Mutations in a nanobody designed against a DUF1990 protein

The target is a DUF1990 domain-containing protein from Chloroflexota.

Target sequence: MNTESEQPDDATTQDANPQPATKQPRDAAYWARYTERMTVLNVPEGATNRNVEGRRALSPLQGFGKLWQKTYKVRLEGADVSPQEVIRIWKQDFPKFWGATTMGNRFYAPIGGLTPGEVVLINADTPGGGKMSTGIMVMYADDESFTFMTPQGHPFSGWVTFSAYEAGGATVAQAQVLIRPNDPLYEVAMPLGLGRSEDKIWLRTLEALSRHFGVDAPIEMKATVVDRKLQWSQARNIWHNVILRTVVYTMWAPTRRVRELVGRRIPRYRV

Starting nanobody, numbered sequentially along the chain: DVQLVESGGGLVQPGGSLRLSCAASESSFSANQYAWYRQGPGEQRELVAVIPPGRFAAYADSVKGRFTISRDNAKNMVYLLMSNLRPEDTAVYYCNRNFDEPWGQGTQVTVSS

Co-folded model of the target and the binder:
């Protein structure tokens, strides 16, 4: 199964019927250009850029595990706010709302903001003292939705789309993921807590967003297994597993330090 | 309730093209994810293409480079442009919303000389 985004067509139409053919919207400013490998243009202070630079973005159809769709919604009942305003605030202040922050993850918003093509670094501390580093790429953003995709080695292969719409006189904010666990270890980890941790991230994200608008409403969640078939051709994804690479990097830290000390210990001698 | 109505199927020679359409009767169309599935004779349904509320799309290996999924949020329409059709593309094609019920009636595509 190949994953390639279809590039958007022209965003301009000449009449009130915008679709006489099957062309997609054509405003290229809303789309990230597909690239072979991610590039982090500016590393924020304090961020570690490991396991992101040079990695490909992986679609939901290129992971190893079962394909999941999960949808998380909140009705902003009583808030006088448009879908466009919700999305503007969510994009502008995304790290403030992101539930993984409450779980020790750091989301390093890019200098240019959450705009198409930007790569975001995500760091987390590990029990072994090393930092796990991964990221996301902003694939699409407009005034009604924005989408992140994950890099090689991330626990999940796929995307999350943030959107808002009006229903029944209130604005509804939505996060919708379409993902596979990226490799066999992450697939095994799903029932052992990885799946619940992912749910917690998005539930807390929507709770924080609704709180910003002064709404205390339940978060609706629906999870569906779209495809139960494991993709064994993708088992090789394990070679980029960010957790395993962090463990290896951390285990080799004493060796790197010894090599640095030996390389710096030029024999003392007189000129 | 949502209704999904597929159309545009037919008989075509190998190498030909067809454009499938899916009309969705719902007020929240732009918030939903849509997909095309197909089911060949005696086979299980298989995912062909998917498009989220944004316009980024993903495709099955068997159709990548030949098929294009698109959507028109103003008309509540989802499209599948199929090019360079092969006999193995012969199937009933179904539009799907959010990978959930209901399914439409499907539209038959037959690729035969």
């Amino acid at each position: 199964m190949n994953t390639e985004s279809e590039q958007p067509d022209d965003a301009t139409t000449q009449d009130a019927n915008p679709q006489p053919a099957t062309k997609q919207p054509r405003d290229a400013a809303y789309w990230a250009r597909y690239t072979e490998r991610m590039t982090v243009l500016n590393v924020p202070e304090g961020a570690t850029n490991r396991n992101v630079e040079g990695r490909r973005a992986l679609s939901p159809l290129q992971g190893f595990g079962k394909l999941w769709q999960k949808t998380y919604k909140v009705r902003l009942e009583g808030a006088d706010v448009s879908p466009q305003e919700v999305i503007r605030i969510w994009k502008q202040d995304f790290p403030k709302f992101w539930g993984a922050t409450t779980m020790g993850n750091r989301f390093y918003a890019p200098i240019g903001g959450l705009t198409p093509g930007e790569v975001v670094l995500i760091n987390a501390d590990t029990p072994g003292g090393g930092k796990m580093s991964t990221g996301i790429m902003v694939m699409y953003a407009d005034d009604e939705s924005f989408t992140f995709m994950t890099p090689q080695g991330h626990p999940f292969s796929g995307w999350v789309t943030f959107s808002a719409y009006e229903a029944g006189g209130a604005t509804v904010a939505q996060a919708q993921v379409l993902i596979r666990p990226n490799d066999p270890l992450y697939e095994v980890a799903m029932p052992l807590g990885l799946g619940r941790s992912e749910d917690k991230i998005w539930l807390r994200t929507l709770e924080a967003l609704s709180r910003h608008f002064g709404v205390d409403a339940p978060i609706e969640m629906k999870a569906t297994v779209v495809d139960r078939k494991l993709q064994w051709s993708q088992a090789r994804n394990i070679w980029h597993n960010v957790i395993l690479r962090t463990v290896v990097y951390t285990m080799w830290a004493p060796t790197r330090r010894v090599r640095e000390l030996v390389g710096r210990r030029i024999p003392r001698y007189r000129v | 309730d949502v209704q999904l109505v597929e159309s545009g199927g037919g008989l075509v020679q190998p190498g030909g093209s067809l454009r499938l359409s899916c009309a969705a009767s719902e007020s929240s169309f732009s918030a939903n994810q849509y997909a095309w599935y197909r089911q060949g004779p005696g086979e299980q349904r298989e995912l062909v293409a998917v498009i989220p509320p944004g316009r980024f799309a993903a495709y099955a290996d068997s159709v990548k480079g030949r098929f294009t999924i698109s959507r028109d949020n103003a008309k509540n329409m989802v499209y599948l442009l199929m090019s360079n059709l092969r006999p193995e593309d012969t199937a009933v094609y179904y539009c799907n919303r959010n990978f959930d019920e209901p399914w439409g009636q499907g539209t038959q595509v037959t690729v035969s000389s």

All structures and outcomes are computed predictions, and none has been confirmed by experiment.

Design 1. With G54P and A57P in CDR2, the binder is predicted to underperform the starting nanobody, which remains the baseline. G54 grazes target Y140, S145 and T161, whereas P54 rests against target W31. Position 57 has no stable contact in either form. The binder shifts, and its Y59 backbone and D61 gain hydrogen bonds to target Q62 and Q234, respectively. The backbone restraint imposed by the prolines may outweigh these gains.

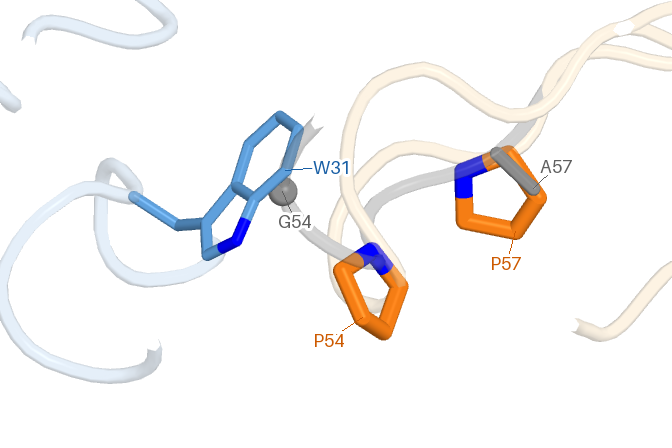
G54P and A57P near target W31, with the old binder overlaid on the new pose, old side chains in gray, new ones in orange and target residues in blue. Here and below, any dashes link polar atoms that lie close in one sampled model; the text counts only contacts that most of the models share.

Design 2. The CDR3 mutations F99Q and D100M are modeled here, and they appear to impair binding severely. F99 lies against target Q69, L178 and V226, while Q99 only brushes target T224. D100 forms a salt bridge with target K222, while M100 finds no lasting partner. Losing both nonpolar packing and a charge pair probably explains the drop, although binder N98 gains packing against target Q69. Neither mutation is kept.

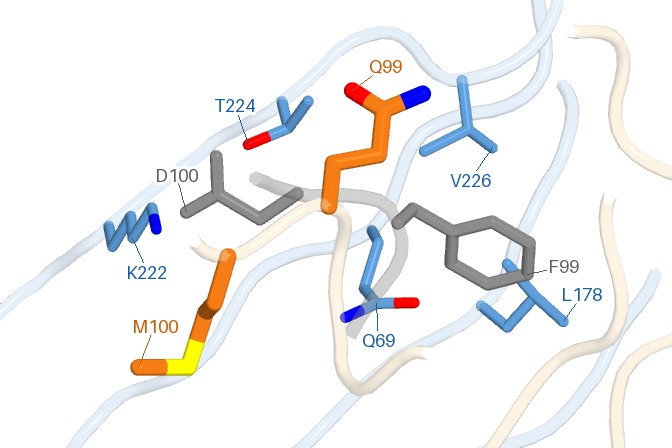
F99Q and D100M with target Q69, L178, K222, T224 and V226.

Design 3. Applied together, I51F in CDR2 and D100N in CDR3 are predicted to be detrimental to binding, and the baseline stands. Position 51 has no stable target contact before or after. N100 still reaches target K222, but a neutral hydrogen bond replaces the salt bridge. This suggests that the charge matters, though the bulkier F51 could also contribute by shifting the binder.

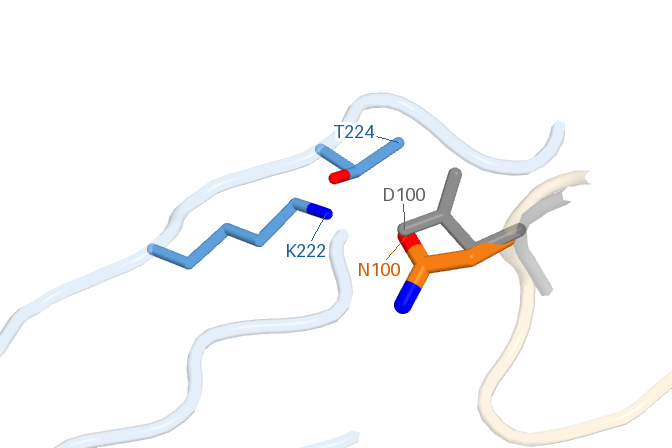
D100N with target K222 and T224.

Design 4. With Q33V in CDR1 and N98Q in CDR3, the binder is expected to fall short of the baseline. Q33 and the backbone of N98 both hydrogen-bond to target Q69. Afterward, V33 only skims target T161, and Q98 leans on target Q176. A valine side chain cannot form hydrogen bonds, and the lost polar links to target Q69 are a plausible cause. Both mutations are dropped.

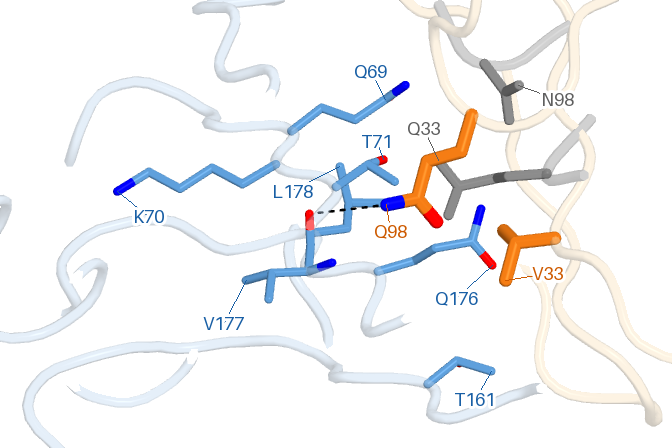
Q33V and N98Q with target Q69, T161, Q176 and L178.

Design 5. Modeled in this case are P52D and G54L in CDR2, which appear to weaken binding greatly and are discarded. In the baseline, P52 sits against target W159, and G54 lies close to target Y140, S145 and T161. The variant cannot be placed reliably, so its contacts are unknown. Aspartate may be too polar for the tryptophan surface, and leucine may crowd the space around glycine.

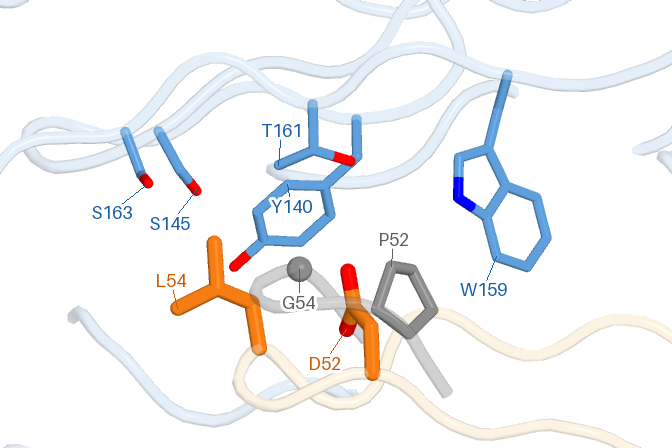
P52D and G54L with target Y140, S145, W159 and T161.

Design 6. Introduced into CDR2, P52W and F56I are predicted to be highly detrimental to binding, leaving the baseline unchanged. P52 contacts target W159, and F56 nestles among target W31, M139, M149 and W159. The variant's position on the target is too uncertain to assign new contacts. Like design 5, it removes P52, hinting that a compact, rigid ring suits this spot, though neither design isolates that change.

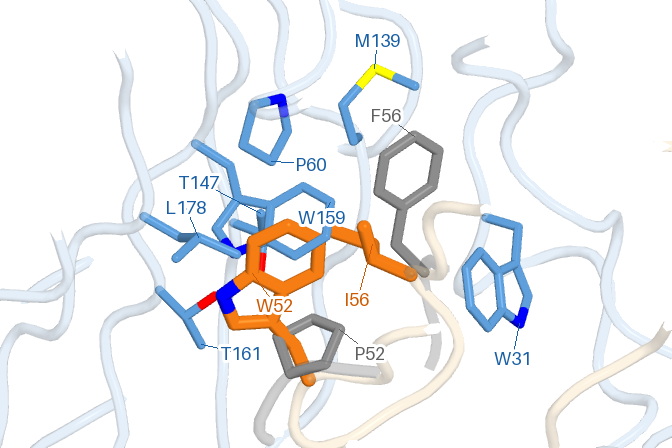
P52W and F56I, overlaid on the earlier design's pose, with target W31, M139 and W159.

Design 7. With I51T and F56G in CDR2, the binder is predicted to outperform the baseline and takes its place. T51 lightly touches target W159, where I51 had no stable contact. G56 gives up the phenylalanine's packing against target W31, M139, M149 and W159, retaining only a slight touch on W31. These contacts do not explain the gain. Removing the ring or freeing the backbone may let the binder settle into a better position.

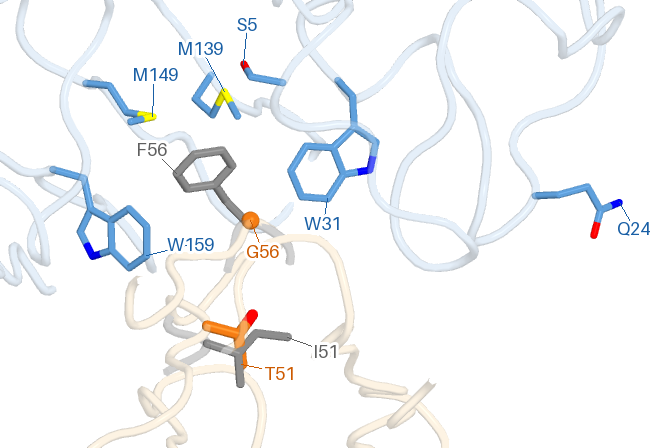
I51T and F56G with target W31, M139, M149 and W159.

Design 8. This model carries Q33K in CDR1 and Y59H in CDR2, which appear to impair binding and are not retained. In the current baseline, Q33 hydrogen-bonds to target Q69 and W159 and lies against target Q176 and L178. K33 preserves these contacts except the bond to W159, perhaps because lysine's side chain cannot accept a hydrogen bond from the indole NH. New hydrogen bonds from the binder's H59 backbone to target Q62, and from its D61 to target Q234, apparently fail to compensate.

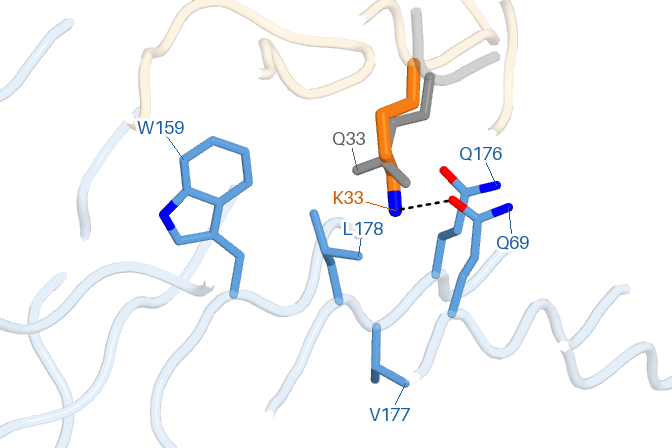
Q33K with target Q69, W159, Q176 and L178.

Design 9. Applied alone, R55G in CDR2 is predicted to benefit binding, and it joins the baseline. R55 rests on target Y140, whereas G55 makes only glancing contact with target W31, Y140 and T147 as the binder shifts. The gain belongs to this mutation, but direct contacts do not account for it. A flexible glycine may help the loop fit this largely aromatic patch better than a long, charged side chain does.

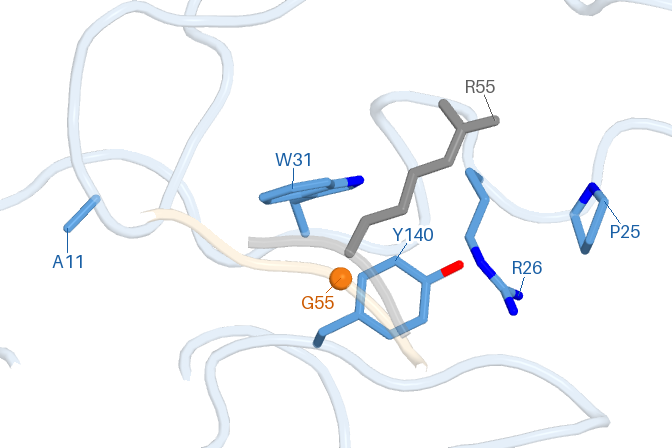
R55G with target R26, W31 and Y140.

Design 10. With T51Q in CDR2 and N98Q in CDR3, the binder is predicted to trail the baseline, so neither is adopted. Q51 loses threonine's light contact with target W159. Q98 keeps the backbone hydrogen bond to target Q69 and adds a bond to target Q176, so the contacts offer little explanation. Both designs containing N98Q fare worse, which may reflect a preference for the shorter asparagine, but each includes another mutation.

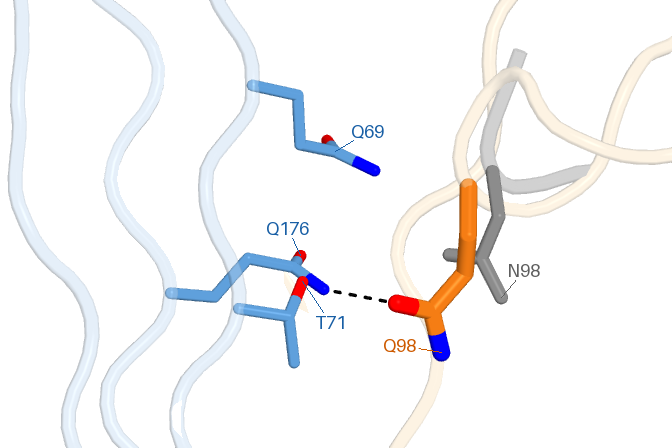
N98Q with target Q69, T71 and Q176.

Design 11. Modeled here are V50K in CDR2 and D100E in CDR3, and they appear to reduce binding sharply. In the baseline, which is retained, V50 presses against target W159 and L178, and D100 pairs with target K222. No dependable arrangement emerges for the variant. Because glutamate preserves the negative charge, the likelier cause is a charged lysine on a hydrophobic surface, although the two effects are not separated.

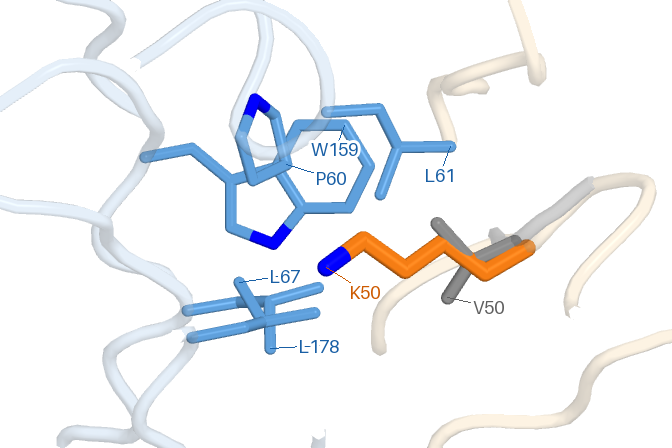
V50K, overlaid on the earlier design's pose, with target L61, L67, W159 and L178.

Design 12. Added to CDR2, G55I and A57I are predicted to be strongly detrimental to binding and are set aside. G55 and A57 touch the target only lightly. I55 packs against target W31 and Y140, and I57 against target W31, M139, M149 and W159, the patch once occupied by binder F56. However, the binder moves, and its Y59 backbone loses a hydrogen bond to target Q62. The branched side chains may gain local packing at the expense of overall fit.

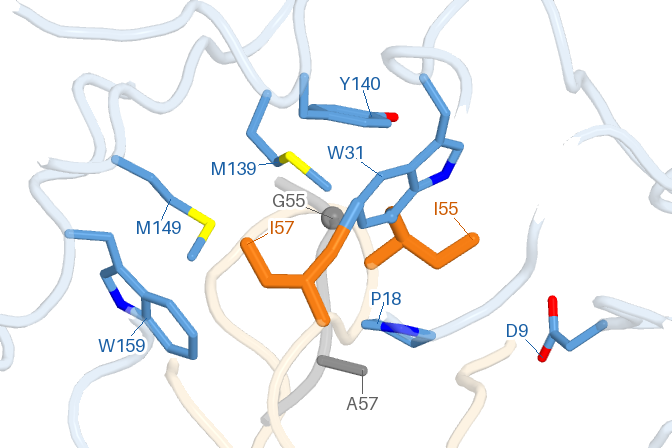
G55I and A57I with target W31, M139, Y140, M149 and W159.

Design 13. With F99M in CDR3, the binder is expected to roughly match the baseline, which keeps F99. Methionine covers the same target residues as phenylalanine: Q69, L178 and V226. As the binder shifts, its Q33 loses packing against target L178, and its N98 loses the backbone bond to target Q69. Together with design 2, this suggests that position 99 needs hydrophobic bulk more than an aromatic ring.

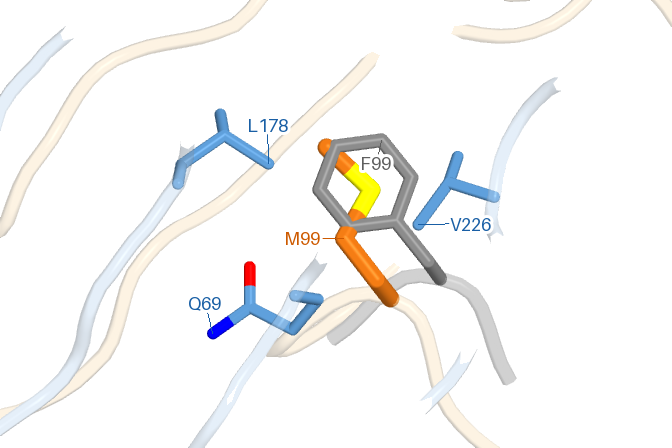
F99M with target Q69, L178 and V226.

Design 14. The modeled mutations are S28N in CDR1 and A57E in CDR2, which appear to enhance binding and enter the baseline. N28 brushes target Y165, where S28 had no stable contact. E57 trades alanine's faint touch on target W159 for packing against target W31, and binder V50 gains contact with target L61. Glutamate may lay its methylene groups on the tryptophan while restricting the loop less than proline or isoleucine, but neither mutation can be credited alone.

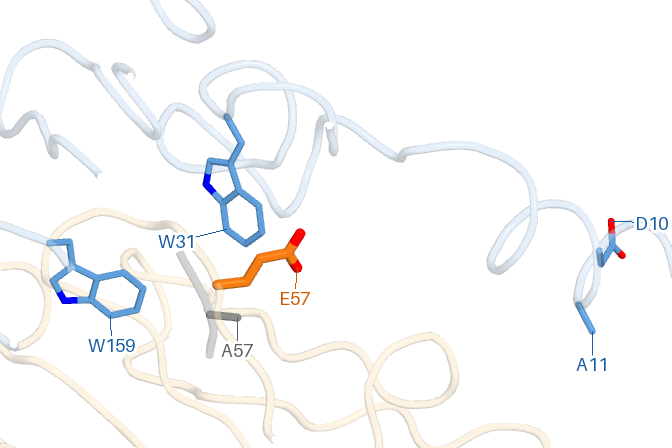
A57E with target W31 and W159.

Design 14 is the best overall. It carries S28N, I51T, R55G, F56G and A57E, has a confidently modeled interface, and is predicted to bind far better than the starting nanobody.

Final sequence: DVQLVESGGGLVQPGGSLRLSCAASESNFSANQYAWYRQGPGEQRELVAVTPPGGGEAYADSVKGRFTISRDNAKNMVYLLMSNLRPEDTAVYYCNRNFDEPWGQGTQVTVSS

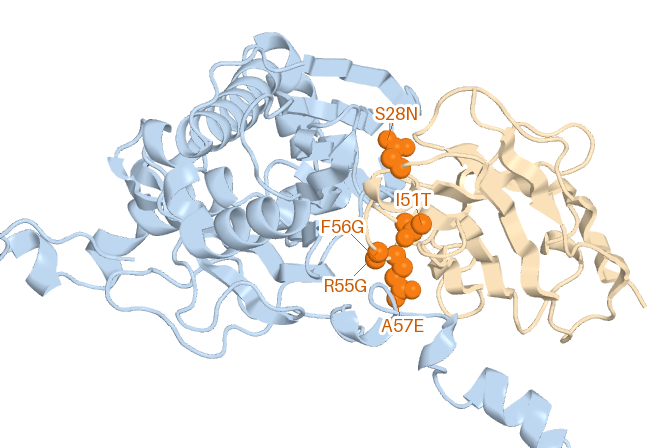
The whole final complex, with the target in pale blue, the binder in pale orange and side chains that differ from the start as orange spheres.

The predictions favor a binder that covers the target's hydrophobic surface with compact nonpolar residues. Binder V50, P52 and A58 surround target W159, with V50 also reaching target L61 and L178. Binder L47 adds packing on target L61, as do P53 on target T161 and A31 on target Y165. Binder position 99 suits a larger hydrophobic residue, phenylalanine or methionine, against target L178 and V226.

The favored polar contacts are binder Q33 bonding to target Q69 and W159, and binder D100 pairing with target K222. The backbones of binder A31, Y59 and N98 bond to target Q174, Q62 and Q69, respectively. Near target W31, the models prefer glycines at binder positions 55 and 56 and accommodate glutamate at 57. Changes to avoid, all inferred from paired mutations, include a charge at binder position 50, replacement of P52 or Q33, a polar residue at 99, loss of the charge at 100, and added prolines or branched bulk across 54 to 57.